# Shaping a nanobody's interface with a HAD-family hydrolase

The target is a putative hydrolase of the HAD superfamily from Actinomycetes, possibly a single domain of it. The site is a mostly helical surface where nonpolar side chains lie among charged and polar ones.

Target sequence: MTGALIVFDIDGTLMDHRAAADEALDNFLRLVGTEPTPSLHNLWIRAEREHFTAWRKGKVSFTEQRRLRMADLLKTLGKTIGGEAKLDQLFELYLAEYERAWRAYPDAPPCLVELRSRGFELAALSNGNSRQQDLKLEHIGVREFFSYVLTSDSLGAAKPHREAFDRAAEALSSPSAELTYIGDDVEVDVLAARAAGWHAFHLDRFGTSHVQGRIKSLSELPALLDR

Starting nanobody: QVQLQESGGGLVQAGGSLRLSCAASGFDVEFNVMGWYRQAPGKEREFVAAIAILGVTKYADSVKGRFTISRDNAKNTVYLQMNSLKPEDTAVYYCAAGAYGSKLRFAYWGQGTQVTVSS

This is the structural model for those sequences.
Amino acid sequence: MTGALIVFDIDGTLMDHRAAADEALDNFLRLVGTEPTPSLHNLWIRAEREHFTAWRKGKVSFTEQRRLRMADLLKTLGKTIGGEAKLDQLFELYLAEYERAWRAYPDAPPCLVELRSRGFELAALSNGNSRQQDLKLEHIGVREFFSYVLTSDSLGAAKPHREAFDRAAEALSSPSAELTYIGDDVEVDVLAARAAGWHAFHLDRFGTSHVQGRIKSLSELPALLDR
Amino acid sequence: QVQLQESGGGLVQAGGSLRLSCAASGFDVEFNVMGWYRQAPGKEREFVAAIAILGVTKYADSVKGRFTISRDNAKNTVYLQMNSLKPEDTAVYYCAAGAYGSKLRFAYWGQGTQVTVSS
């Protein structure tokens, strides 16, 4: 029996990160005088995955992973820029475009409305900065549905580490067995939440692989919950 | 407060040269798209040149090979070197800054400097 509290990841689950990042890169590339291409989009996604993973593993700081992503892009463009401060300035230009491009997946607001109408309490749990994730939920128009917004910086632990889920359960004052997590990343979200004793659904928007409890869209979620 | 101040205009004979300057305050030219536009009497303002954040330049076809846009980040100034000037280049030249978003739209404009090319 699932509990009354449903917990969501943000990026890739509620907020269309891929669309926002693609649009932001397009706008950034135009500012630097380069036409966007699918190969540059793919490079940016791979650089994000690689360097964000290094950050999660403690190999680089959060600021360093951002610098490395920008350095990868500049190298591909055949550009050289001197110094870490200039890389930070360039990343801030990209980040401003990214924040402007935040948007909810079309299926997220209706799902959240439906769950609230059925009496579920909602929380968010994401890796990242508390202020940014709160602003993100406000910008995409879904902040009002959430009683709690928990982040790796506020908890002092990041997914997929067990401590992130244990501390989140403590903050929610709920046994792990009564919590349900909805996330798009099999390892970081789904398997990690289950290893911590939570229920979890994999939101597999792209149909790339699956585990038990897979859904293809948030529109499927309310029918699977016992309310 | 963002400000752009053009200078260096004047009267010059056909075939001559001028260098326009655009001194910027309130932002760094290094991290903005900077451009030059011109407006001849009775005509609409037209694009002349731009320099992107990483130094890529773009020119109107009518000025390619004759005009060069550049910048000096230490002086926070953008230049337009105009060589082989023609009477058709006569116009008020405007510095522009602050392009943003999916289409280049410049948020800030200078007051302009007159360039007159006599035959």

Every complex here is a computed model, and every binding outcome is a prediction drawn from those models, not a measurement. Residues are numbered sequentially along each chain, not by an antibody scheme.

At the outset, the binder's CDR1 loop meets target Leu31, Lys86, Gln89 and Leu90. CDR2 covers target Leu31, Val32 and Gly33 and reaches Lys79 and Leu90, while CDR3 hydrogen-bonds to target Asn27. Each step mutates the template, meaning the best binder so far.

## Step 1: Position 31

Asparagine in place of Phe31 is predicted to leave the binder far less able to bind the target. In the template, this CDR1 ring rests against target Lys86, Gln89 and Leu90, whereas the variant has no reliable modeled position. A small polar amide is probably a poor match for the leucine and the lysine's hydrocarbon stem. Phe31 stays.

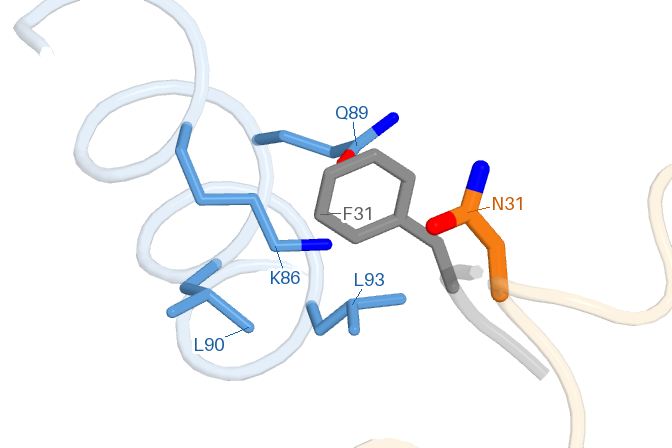
Asparagine (orange) in place of Phe31 (gray), with target Lys86, Gln89, Leu90 and Leu93 in blue. These views use one predicted model apiece and draw its polar contacts as dashes; only those that persist from model to model count as bonds in the text.

## Step 2: Positions 30, 52 and 101

The variant with aspartate in place of Glu30, glycine in place of Ala52 and alanine in place of Gly101 is one to drop: predicted binding is far worse. The template's Glu30 forms a salt bridge with target Lys86, Ala52 touches target Val32, and Gly101 grazes target Asn27 and Glu97. Shortening the first two side chains may weaken their contacts, but the variant's placement is uncertain and no single mutation can be blamed.

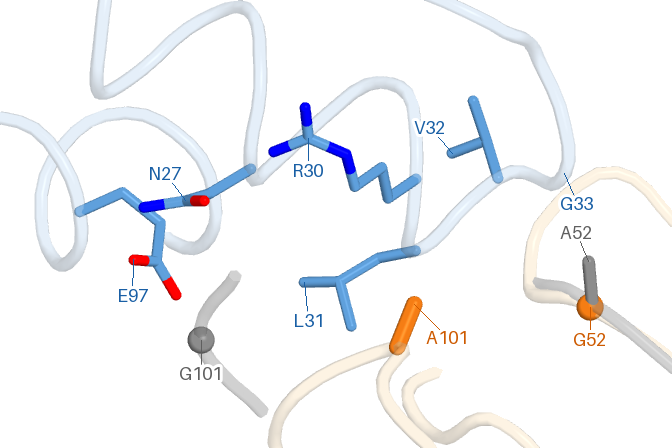
Alanine in place of Gly101 and glycine in place of Ala52, overlaid on the template's pose near target Asn27, Val32 and Glu97.

## Step 3: Positions 31, 52 and 54

As long as it carries methionine in place of Phe31, proline in place of Ala52 and threonine in place of Leu54, the binder is expected to fall far short of the template. All three original residues touch the target, with Leu54 of CDR2 lying against target Val32, Lys79 and Leu90. The new contacts cannot be established. Lost nonpolar surface or a backbone constrained by proline could each contribute.

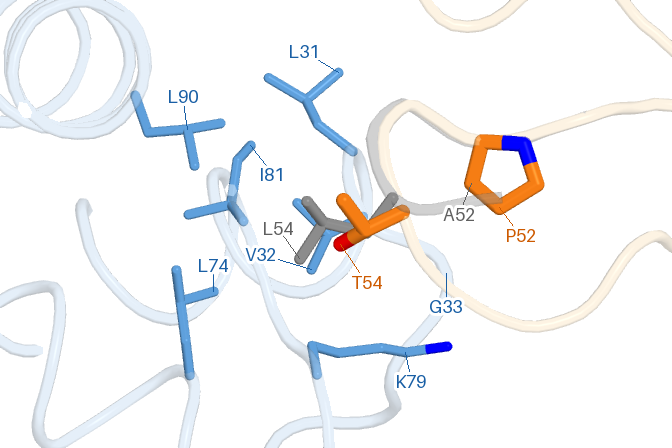
Threonine in place of Leu54 and proline in place of Ala52, overlaid on the template's pose near target Val32, Lys79 and Leu90.

## Step 4: Positions 31, 56 and 101

With leucine in place of Phe31, glutamate in place of Val56 and serine in place of Gly101, predicted binding is weaker than in the template. The variant gives up the ring beside target Leu90 and puts a charge where the binder's Val56 meets target Gly33. Either could be costly, but no dependable arrangement emerges to show which. The template stands.

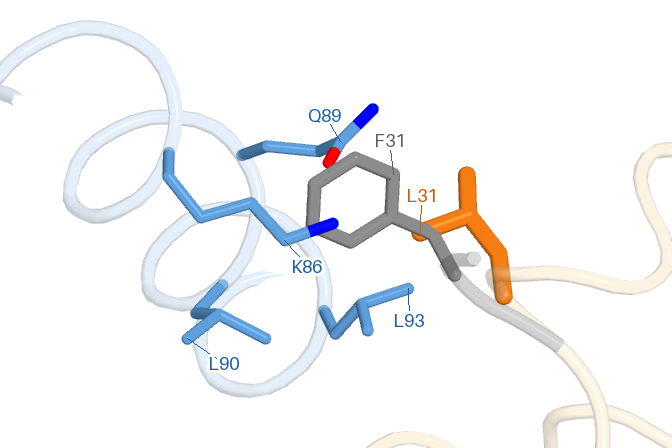
Leucine in place of Phe31, beside target Lys86, Gln89, Leu90 and Leu93.

## Step 5: Position 107

According to the prediction, aspartate in place of Ala107 makes the binder much worse at holding the target. This CDR3 alanine has no consistent target contact, and the variant cannot be placed with confidence, so contacts do not explain the loss. The added charge might disturb the loop's shape.

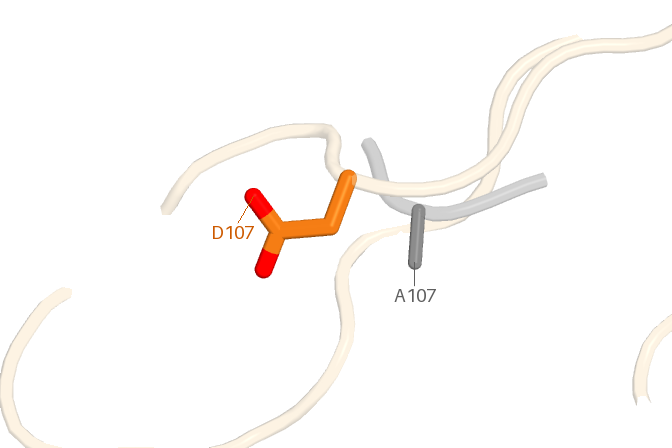
Aspartate in place of Ala107, with no target residue near enough to draw.

## Step 6: Positions 54, 100 and 101

Tyrosine in place of Leu54, glutamate in place of Tyr100 and serine in place of Gly101 are predicted to leave the binder about as able to bind as before. Tyr54 keeps the contacts with target Val32, Lys79 and Leu90, adds Leu74, and hydrogen-bonds to the backbone of target Thr80. In CDR3, faint contacts with target Leu31, Asn27 and Glu97 give way to faint ones with Glu97 and Arg100.

Position 54 evidently has room for a ring, though the other mutations may offset any benefit. None is carried forward.

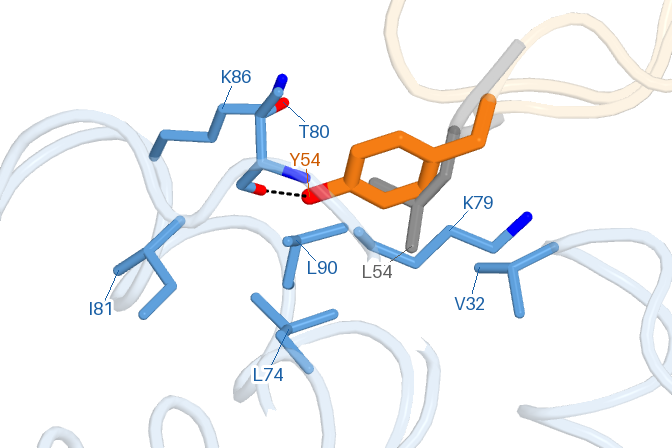
Tyrosine in place of Leu54, among target Val32, Leu74, Lys79, Thr80 and Leu90.

## Step 7: Positions 31, 53 and 99

The variant with glutamate in place of Phe31, valine in place of Ile53 and valine in place of Ala99 is set aside: it is predicted to bind far worse. The template's Ile53 nestles against target Leu31 and Val32 and shares a backbone-to-backbone hydrogen bond with that leucine, which the binder's Ala99 only brushes. The variant's contacts are unresolved. Losing Phe31 could be enough, as step 1 suggests.

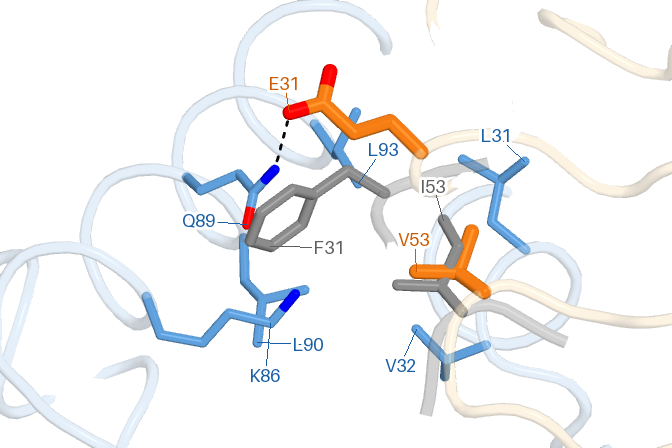
Valine in place of Ile53 and glutamate in place of Phe31, near target Leu31, Val32, Lys86 and Leu90.

## Step 8: Positions 52, 53 and 102

With valine in place of Ala52, leucine in place of Ile53 and methionine in place of Ser102, the binder is expected to trail the template by a wide margin. Two mutations reshape the CDR2 surface over target Leu31 and Val32, and the third alters a residue whose backbone hydrogen-bonds to target Asn27. No convincing fit is found. Shape may matter as much as hydrophobicity here, although the effects cannot be separated.

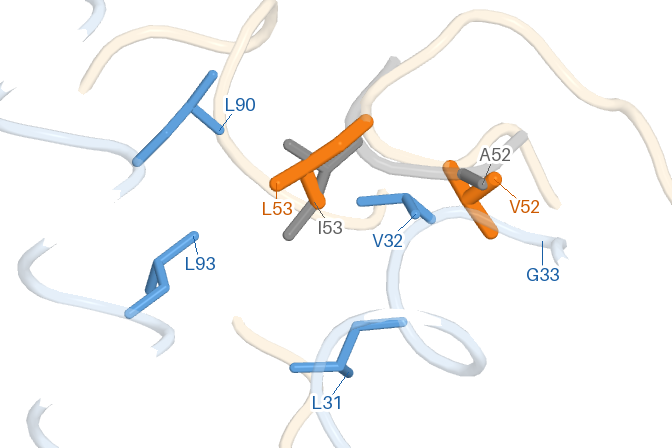
Leucine in place of Ile53 and valine in place of Ala52, near target Leu31, Val32 and Gly33.

## Step 9: Position 103

With glycine in place of Lys103, predicted binding is about as strong as in the template. Neither residue makes lasting contact with the target from this CDR3 position, which probably explains why removing a long, charged side chain matters so little. The template keeps its lysine.

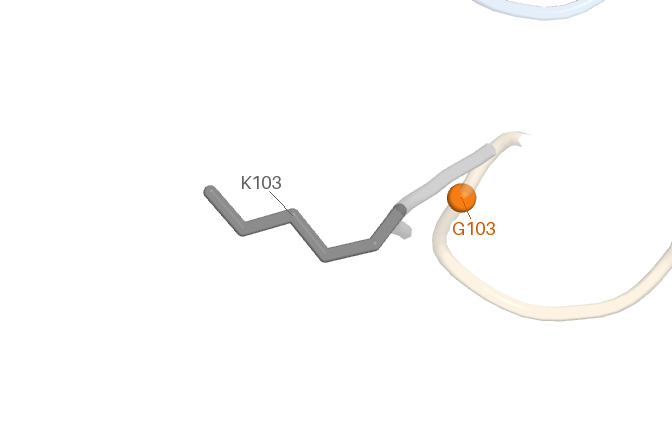
Glycine in place of Lys103, with no target residue close enough to show.

## Step 10: Position 54

According to the prediction, isoleucine in place of Leu54 makes the binder far worse at holding the target. Leucine fits against target Val32, Lys79 and Leu90, while the variant has no trustworthy placement. The two side chains are equal in size, but isoleucine branches right beside the backbone. That branch may be the problem, an inference consistent with the variants carrying similarly branched threonine in step 3 and tyrosine, which branches farther out, in step 6.

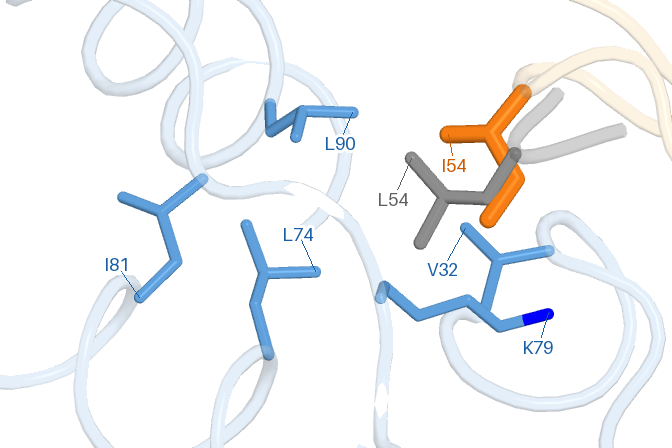
Isoleucine in place of Leu54, among target Val32, Leu74, Lys79, Ile81 and Leu90.

## Step 11: Positions 30, 54 and 101

Glutamine in place of Glu30, glutamine in place of Leu54 and tyrosine in place of Gly101 are predicted to leave the binder much less able to bind. Together they remove the charge paired with target Lys86, bring an amide to the position facing target Val32 and Leu90, and add bulk to CDR3. Any of these might hurt, and the modeled complex is too uncertain to tell.

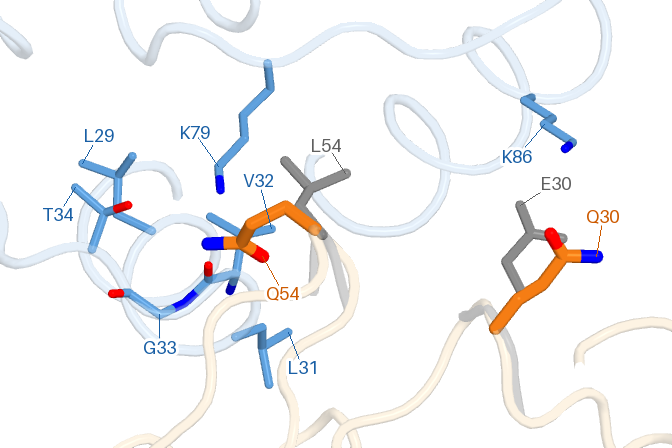
Glutamine in place of both Leu54 and Glu30, overlaid on the template's pose near target Val32, Lys79 and Lys86.

## Step 12: Positions 52, 56 and 100

The variant with serine in place of Ala52, tryptophan in place of Val56 and arginine in place of Tyr100 is discarded: computed binding is far worse. The template's Ala52 and Val56 sit against target Val32 and Gly33, and its Tyr100 skims target Leu31. Where the replacements lie is unclear, but added polarity, bulk or charge may suit this nonpolar stretch poorly.

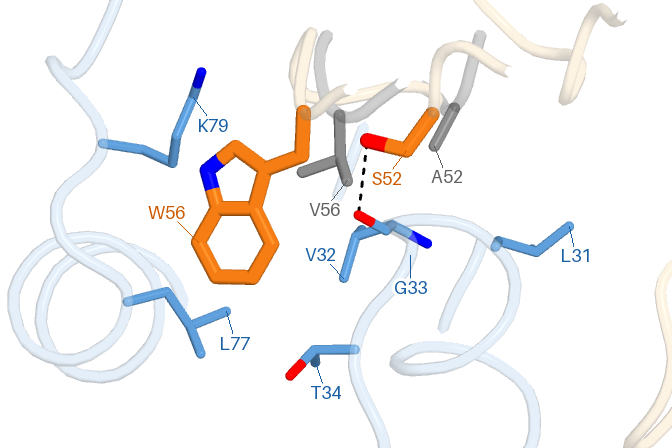
Tryptophan in place of Val56 and serine in place of Ala52, near target Leu31, Val32 and Gly33.

## Step 13: Positions 29, 32 and 102

As long as it includes isoleucine in place of Val29, serine in place of Asn32 and glycine in place of Ser102, the binder is expected to outbind the template. Neither CDR1 position has a stable target contact before or after. Position 102 loses its backbone hydrogen bond to target Asn27 and now only brushes Asn27, Arg30 and Leu31, while the backbone of the binder's Gly101 gains one to target Glu97.

Glycine's flexibility may let CDR3 settle differently, but the credit belongs to the trio. All three enter the template.

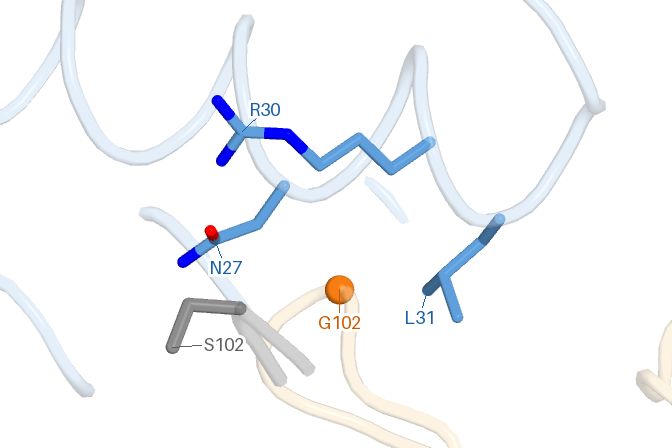
Glycine in place of Ser102, beside target Asn27, Arg30 and Leu31.

## Step 14: Position 52

With phenylalanine in place of Ala52, predicted binding is stronger than in the updated template. Alanine reaches only target Val32, whereas the ring spreads across Leu31, Val32 and Gly33, probably burying more nonpolar surface. Glycine, proline, valine and serine offer no such broad face, though they appear only alongside other mutations on the earlier template. Phe52 is carried forward.

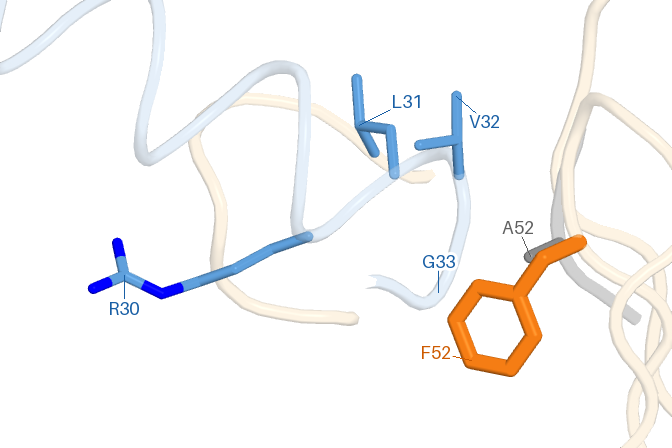
Phenylalanine in place of Ala52, beside target Arg30, Leu31, Val32 and Gly33.

## Step 15: Position 31

According to the prediction, arginine in place of Phe31 makes the binder worse at holding the target. In the current template, the ring lies against target Lys86, Gln89, Leu90 and Leu93. Arginine retains only Gln89 and adds a salt bridge to target Glu92. The new charge pair apparently cannot repay the lost nonpolar packing, so Phe31 stays.

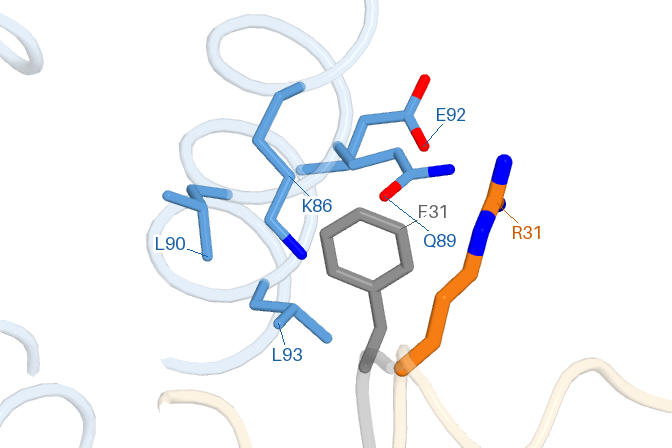
Arginine in place of Phe31, near target Lys86, Gln89, Leu90, Glu92 and Leu93.

## Step 16: Position 103

Serine in place of Lys103 is predicted to leave the binder about as able to bind as the template. As in step 9, neither the old nor the new residue engages the target steadily, suggesting that this side chain contributes little. The mutation is not kept.

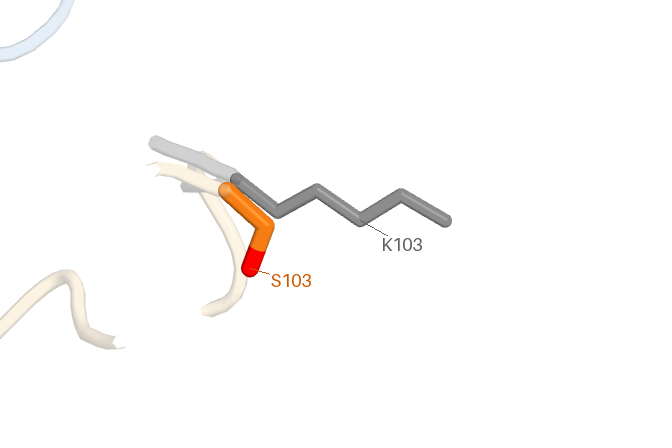
Serine in place of Lys103, with no target residue within drawing range.

## The resulting design

The best design is the template from step 14, with isoleucine in place of Val29, serine in place of Asn32, phenylalanine in place of Ala52 and glycine in place of Ser102. It is predicted to bind far better than the starting nanobody, with moderate confidence in the modeled interface.

Final sequence: QVQLQESGGGLVQAGGSLRLSCAASGFDIEFSVMGWYRQAPGKEREFVAAIFILGVTKYADSVKGRFTISRDNAKNTVYLQMNSLKPEDTAVYYCAAGAYGGKLRFAYWGQGTQVTVSS

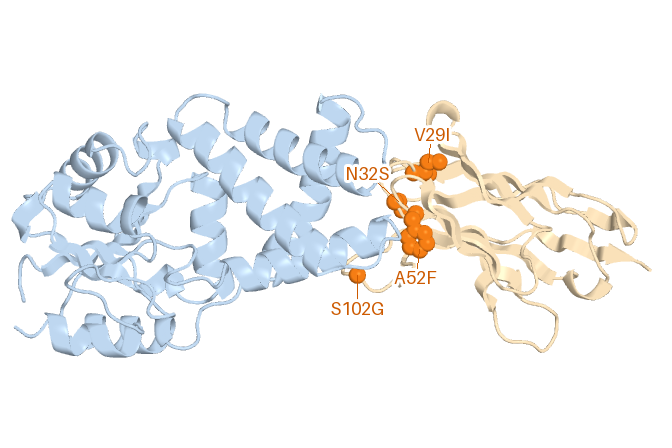
The whole final complex, with the target in pale blue, the binder in pale orange and the side chains that differ from the start as orange spheres.

## What this target wants from a binder

The predictions favor well-shaped nonpolar side chains in CDR1 and CDR2. Phenylalanine suits binder position 31, against target Lys86, Gln89, Leu90 and Leu93, and position 52, across target Leu31 to Gly33. Position 54 favors leucine, with tyrosine tolerated in one combination. The binder's Val33, Ile53 and Val56 complete this surface, with Ile53 also bonding to the target's backbone.

In CDR3, the favored design rests Tyr100 against target Arg100 and hydrogen-bonds the Gly101 backbone to target Glu97. Gly102 is best kept together with Ile29 and Ser32, while position 103 accepts lysine, glycine or serine.

The predictions argue against polar or charged replacements for Phe31, even one that gains a salt bridge, against branching beside the backbone at position 54, and against aspartate at position 107, even though the alanine there has no steady hold on the target.